The target was an HPr family phosphocarrier protein from Clostridium: MIQNYVKINNKTGIHAIPATMITKVAREFEARISMFKSTDYCNACVSTDILSMNLVHGDELLLVAEGYDELQAIEEMKKLIESDFGI

The starting binder was this nanobody: QVQLQESGGGLVQAGDSLRLSCAASGRTSSIIIMGWFRQAPGKEREFVAASIRNEYYADSVKGRFTISRNNAKNTVYLQMNSLKPEDTAVYYCVAAAPLPGNSMRRPSGYDYWGQGTQVTVSS

The binding changes described here, like the structures, were predicted by computation and not observed in an experiment. Numbering runs sequentially along each chain, without an antibody scheme.

The site lay mainly across the target's strands. The binder's CDR1 and CDR2 covered a hydrophobic patch of target Phe36, Leu62 and Val64, while CDR3 ran along target Thr39, Asp40 and Tyr41 and reached helical Asp49.

We begin in CDR3 with p.Ala97Trp, where the alanine had no steady target contact. With this replacement, the binder was predicted to bind more tightly than the starting design. The tryptophan lay against target Arg32 and Glu66, probably adding buried surface, although binder Ile32 lost contact with target Phe36. It was carried forward.

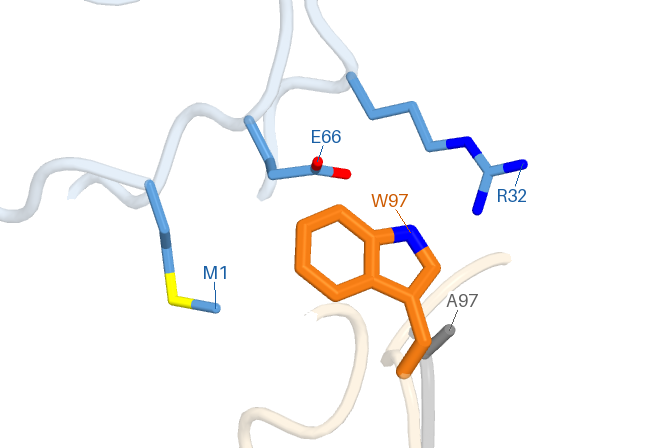
The p.Ala97Trp replacement near target Met1, Arg32 and Glu66, with the old side chain gray, the new one orange and target residues blue. Only one of the repeated predictions is pictured each time, with dashes for its possible hydrogen bonds; the text counts only contacts that most of the models share.

Next came p.Pro100Arg, also in CDR3, where the proline only grazed target Tyr41 and Asp49. This variant was computed to bind far more tightly than the best design so far, and it was kept. The arginine rested on target Val46 and formed a salt bridge with Asp49, so a long, positive side chain seemed to suit this acidic spot. Binder Ile32 also regained target Phe36, and the backbone of binder Leu99 hydrogen-bonded to target Asn43.

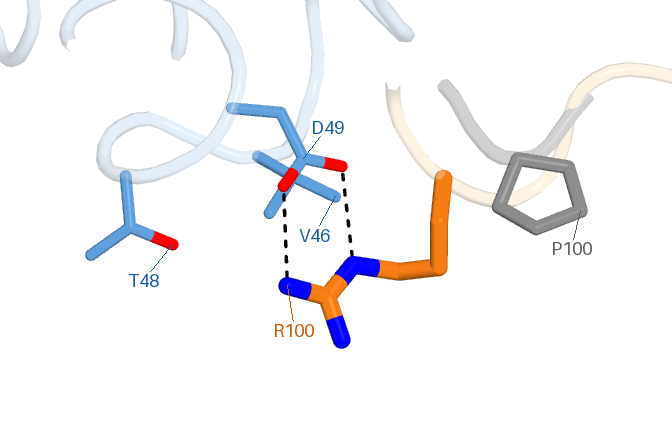
The p.Pro100Arg replacement with target Val46, Thr48 and Asp49.

In CDR1, p.Ser30Trp replaced a serine that hydrogen-bonded to target Arg32. It was predicted to be binding-neutral and was not kept. The ring merely brushed that arginine, so neither side chain seemed to contribute much in this setting.

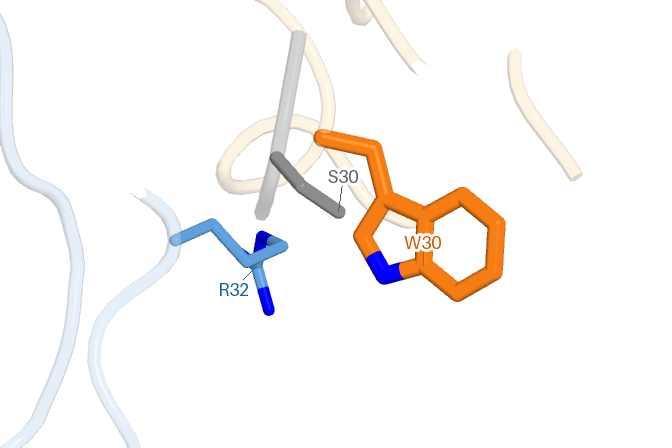
The p.Ser30Trp replacement beside target Arg32.

Nearby, p.Ile32Val shortened a binder side chain resting on target Phe36 and Val64. With it, the modelled binder held on about as tightly, and the best design so far stood. Valine kept both contacts and added target Met1, suggesting that the extra carbon was dispensable.

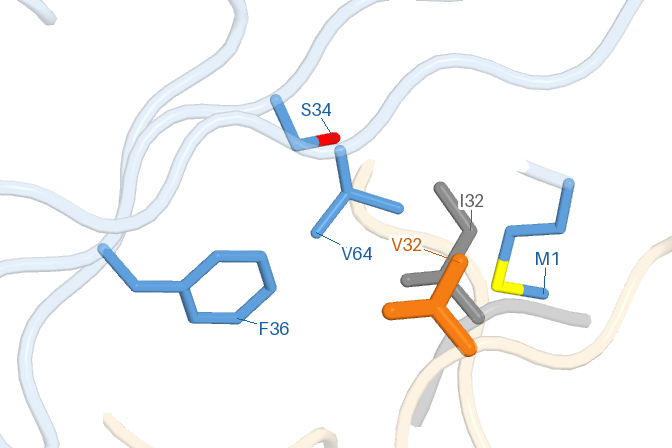
The p.Ile32Val replacement with target Met1, Ser34, Phe36 and Val64.

Then p.Trp97Ser removed the CDR3 ring lying against target Arg32. The variant's predicted binding roughly matched the best design so far, which stayed unchanged. Serine hardly reached the arginine. Whatever tryptophan had offered earlier, it apparently mattered little with binder Arg100 present.

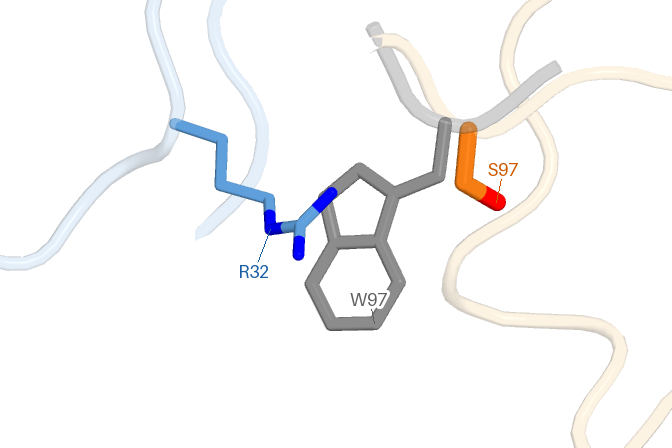
The p.Trp97Ser replacement beside target Arg32.

The following trial paired p.Trp97Ser with p.Arg100Tyr, replacing the ring on target Arg32 and the arginine on target Val46 and Asp49. The pair was a predicted loss for binding and was dropped. Serine again skimmed target Arg32, and tyrosine only brushed target Tyr41, Asn43 and Asp49. Since the serine alone had been neutral, the missing salt bridge was the likely cause.

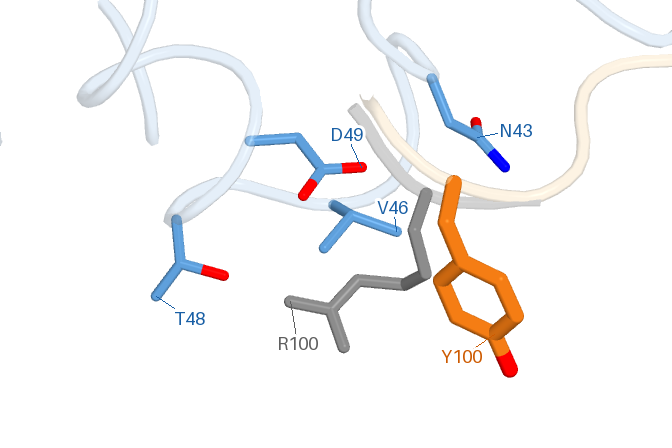
The p.Arg100Tyr replacement with target Asn43, Val46, Thr48 and Asp49.

Another trial combined p.Arg100Tyr with p.Ser103Ala, altering the CDR3 partners of target Asp49 and Asp40, the latter held by a hydrogen bond. With both, the binder was expected to bind far less tightly, and they were discarded. No reliable bound structure emerged. Losing both interactions may have been too much, though the alanine was never tested alone.

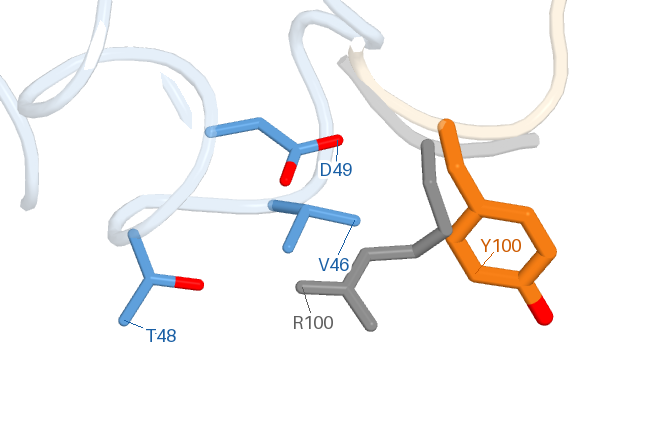
The p.Arg100Tyr replacement with target Val46, Thr48 and Asp49.

Further along CDR3, p.Tyr110Ser replaced a ring only lightly touching target Tyr41. This variant was computed to bind less tightly than the best design so far and was set aside. Serine made no steady contact, and backbone bonding from binder Gly109 to target Tyr41 disappeared, as did the bond from binder Ser30 to target Arg32. The ring may have supported the loop's shape.

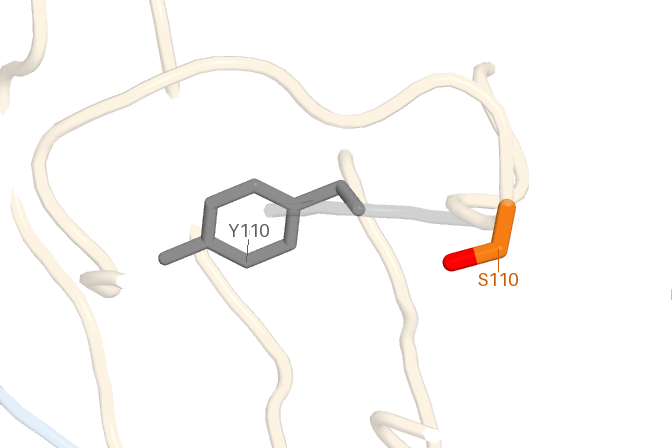
The p.Tyr110Ser replacement, with the old binder laid onto the new pose and no target residue close enough to draw.

Next, p.Ile32Val was joined by p.Ile52Val in CDR2. The first isoleucine touched target Phe36 and Val64, the second Phe36 and Leu62. Together they were a predicted gain for binding, and both were kept. The valines had the same partners, so the contacts did not explain it. Since p.Ile32Val alone had been neutral, position 52 or the combination may have improved the fit.

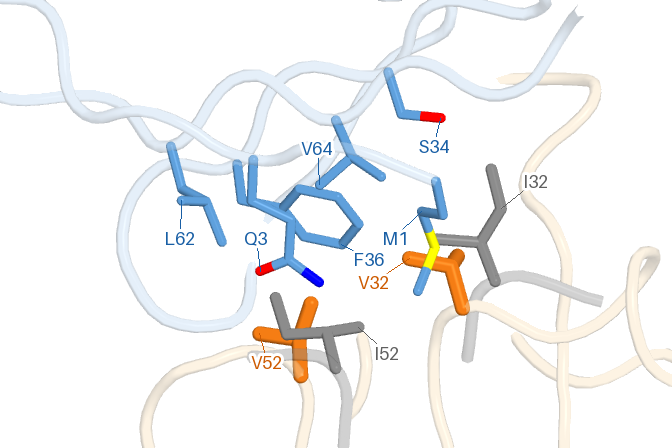
The p.Ile32Val and p.Ile52Val replacements with target Phe36, Leu62 and Val64.

In CDR3, p.Asn102Asp and p.Gly109Asp changed two residues whose backbones hydrogen-bonded to target Tyr41; the asparagine also lay against it. With these, the binder was predicted to bind far less tightly, and neither was retained. It could not be placed with confidence. Negative charge near target Asp40, or lost glycine flexibility, might have been responsible, but the replacements were not separated.

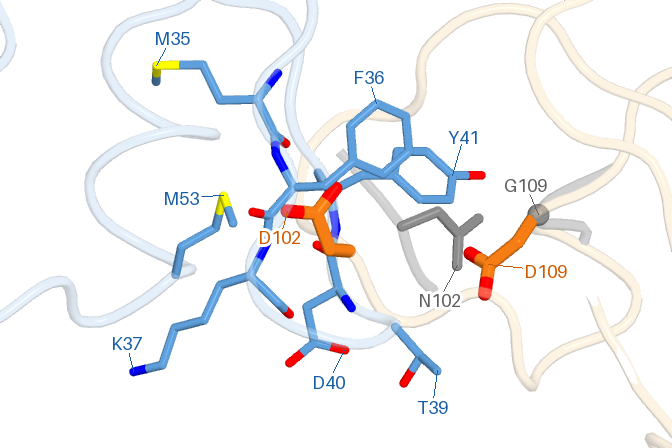
The p.Asn102Asp and p.Gly109Asp variant laid onto the earlier pose, near target Thr39, Asp40 and Tyr41.

Then p.Ser30Trp was tried on the updated binder, whose serine had no steady target contact. The variant's computed binding was about level with the best design so far, which remained. Tryptophan found no lasting partner either, probably explaining the indifference.

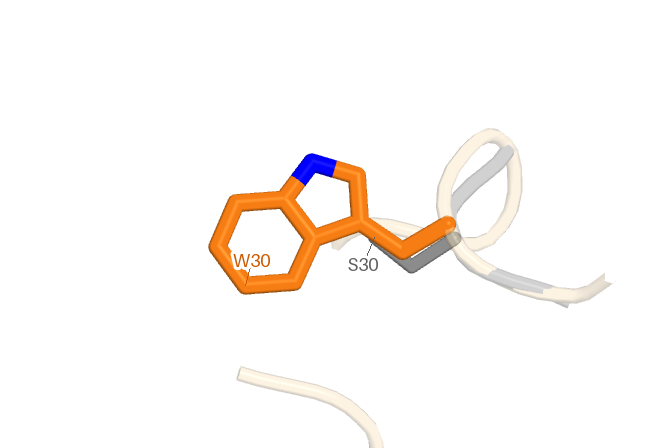
The p.Ser30Trp replacement, with no target residue close enough to draw.

In CDR3, p.Ser103Leu replaced the hydroxyl bonded to target Asp40. It was a large predicted loss for binding and was dropped, with no trustworthy complex to inspect. Leucine, like the earlier alanine, could not donate that hydrogen bond, and its bulk may also have crowded the site.

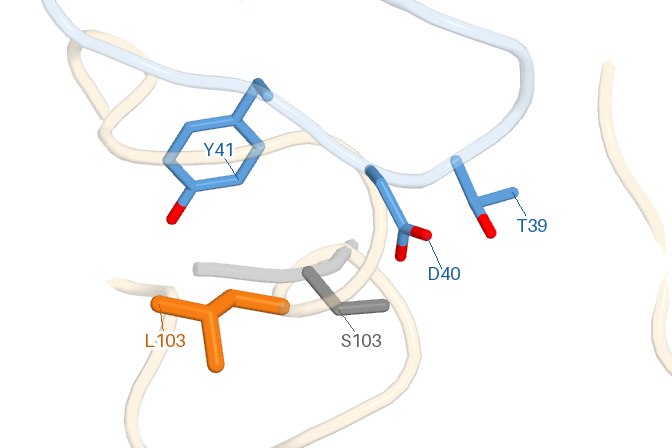
The p.Ser103Leu variant laid onto the earlier pose, with target Thr39, Asp40 and Tyr41.

The next pair was p.Ser29Met, at a CDR1 serine grazing target Glu66, and p.Arg100Asn, at the arginine engaging target Val46 and Asp49. With them, modelled binding weakened, and both were left behind. Methionine made no steady contact, asparagine only skimmed target Tyr41, Asn43 and Asp49, and binder Trp97 lost target Glu66. The missing salt bridge was again a plausible cause, though not isolated.

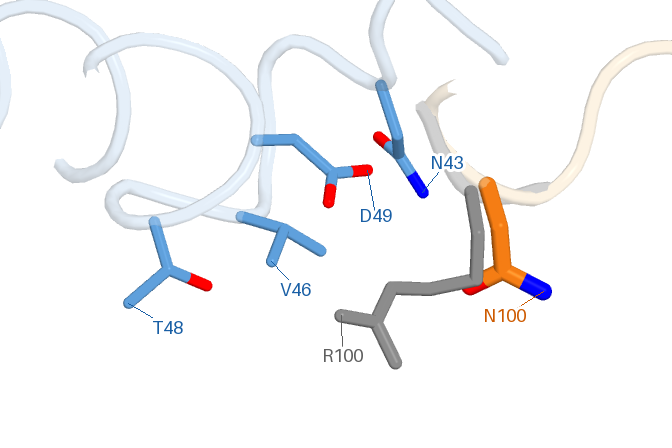
The p.Arg100Asn replacement with target Asn43, Val46, Thr48 and Asp49.

In CDR2, p.Tyr56Met replaced a ring resting on target Ser38 and Thr39. This variant was predicted to bind far less tightly than the best design so far and was discarded. Methionine touched the same residues, although binder Trp97 lost target Glu66. Contacts alone hardly explained so large a drop; perhaps this target loop favored a rigid, flat ring.

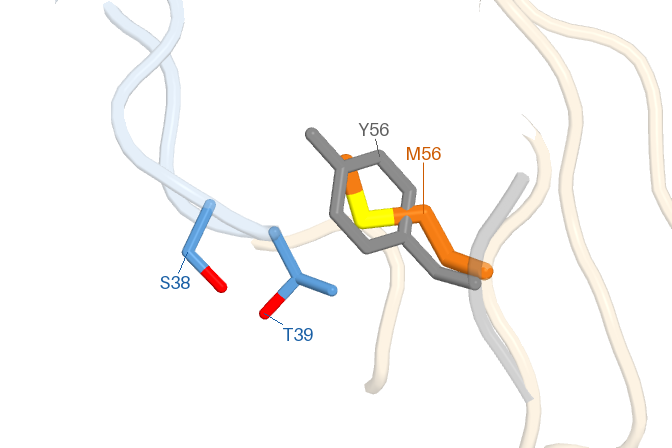
The p.Tyr56Met replacement with target Ser38 and Thr39.

Staying in CDR2, p.Val52Ala and p.Tyr56Ser shrank the side chains covering target Phe36 and Leu62, and Ser38 and Thr39, respectively. The pair was a large computed loss for binding and was not kept. No dependable pose emerged. Too much packing surface was probably removed, though each replacement's share was unknown.

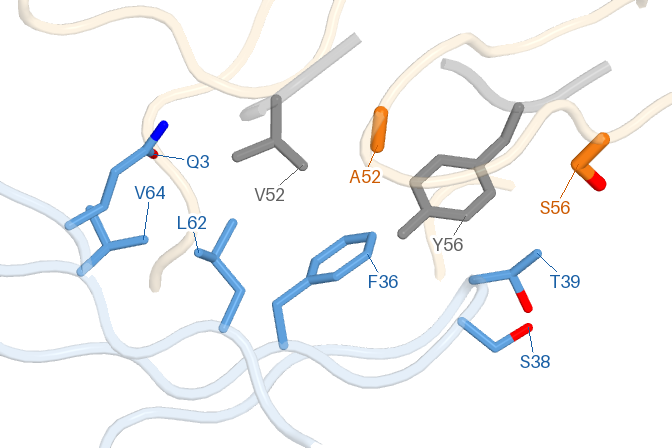
The p.Val52Ala and p.Tyr56Ser replacements with target Phe36, Ser38, Thr39 and Leu62.

Back in CDR3, p.Trp97Gln and p.Leu99Asp replaced the ring on target Arg32 and Glu66 and a leucine whose backbone bonded to target Asn43. With both, the binder was expected to bind more tightly, and they were carried forward. Glutamine lay against target Arg32, while aspartate kept the backbone bond and formed a salt bridge with that arginine. Charge pairing may have helped, but neither replacement was tested alone.

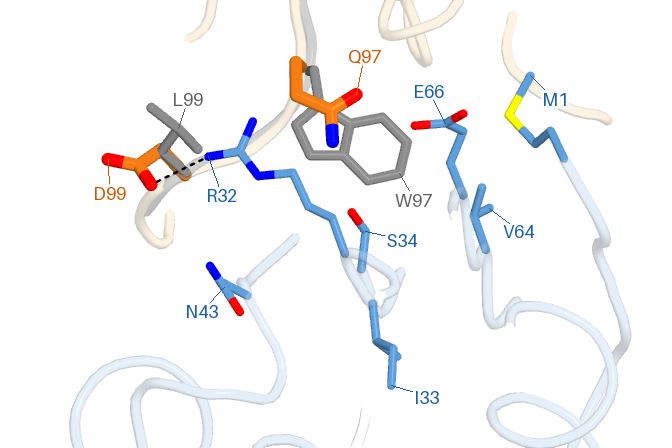
The p.Trp97Gln and p.Leu99Asp replacements with target Arg32, Asn43 and Glu66.

On this background came p.Ser30Trp, where the serine now grazed target Glu66. The variant was predicted to bind more tightly than the best design so far and was kept. Tryptophan spread across target Arg32, Ile33, Ser34, Val64, Ala65 and Glu66, and its backbone hydrogen-bonded to Glu66. Binder Val32 gained target Met1, while binder Pro98 lost target Ser34 and binder Asp99 lost its salt bridge. Removing the ring at binder position 97 had plausibly freed this surface, which would explain the earlier neutral results.

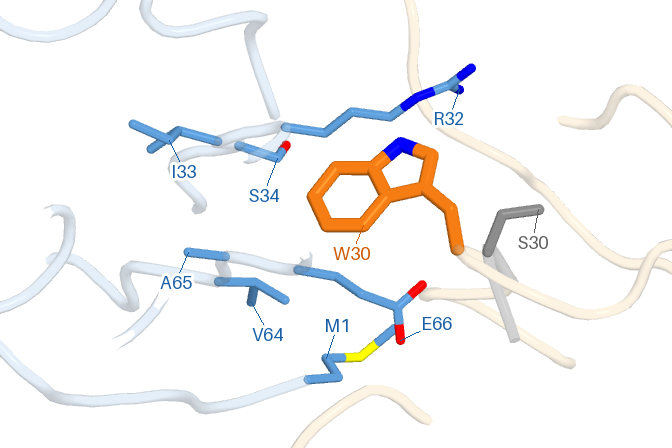
The p.Ser30Trp replacement with target Arg32, Ile33, Ser34, Val64, Ala65 and Glu66.

That variant was the best overall, predicted to bind far more tightly than the start through a confidently modelled interface. It carried p.Ser30Trp, p.Ile32Val, p.Ile52Val, p.Trp97Gln, p.Leu99Asp and p.Pro100Arg.

Its sequence was: QVQLQESGGGLVQAGDSLRLSCAASGRTSWIVIMGWFRQAPGKEREFVAASVRNEYYADSVKGRFTISRNNAKNTVYLQMNSLKPEDTAVYYCVAAQPDRGNSMRRPSGYDYWGQGTQVTVSS

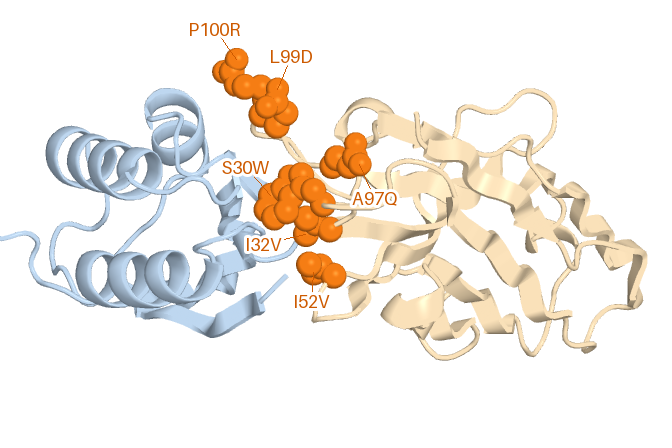
The final complex, with the target pale blue, the binder pale orange and side chains differing from the start as orange spheres.

So what did this target want? The predictions favored a long, positive side chain at binder position 100 for target Asp49, a small hydrogen-bond donor at 103 for target Asp40, and tyrosine at 56 against target Ser38 and Thr39. They favored valines at 32 and 52 around target Phe36, and tryptophan at 30 on the strands once Gln97 and Asp99 were present. Beneath these choices lay persistent backbone bonds from binder Asn102 and Gly109 to target Tyr41, and from binder Met104 to target Thr39.

The predictions argued against losing the binder's charge at 100, making 103 hydrophobic, removing the rings at 56 or 110, shrinking 52 and 56 together, or placing aspartates at both 102 and 109.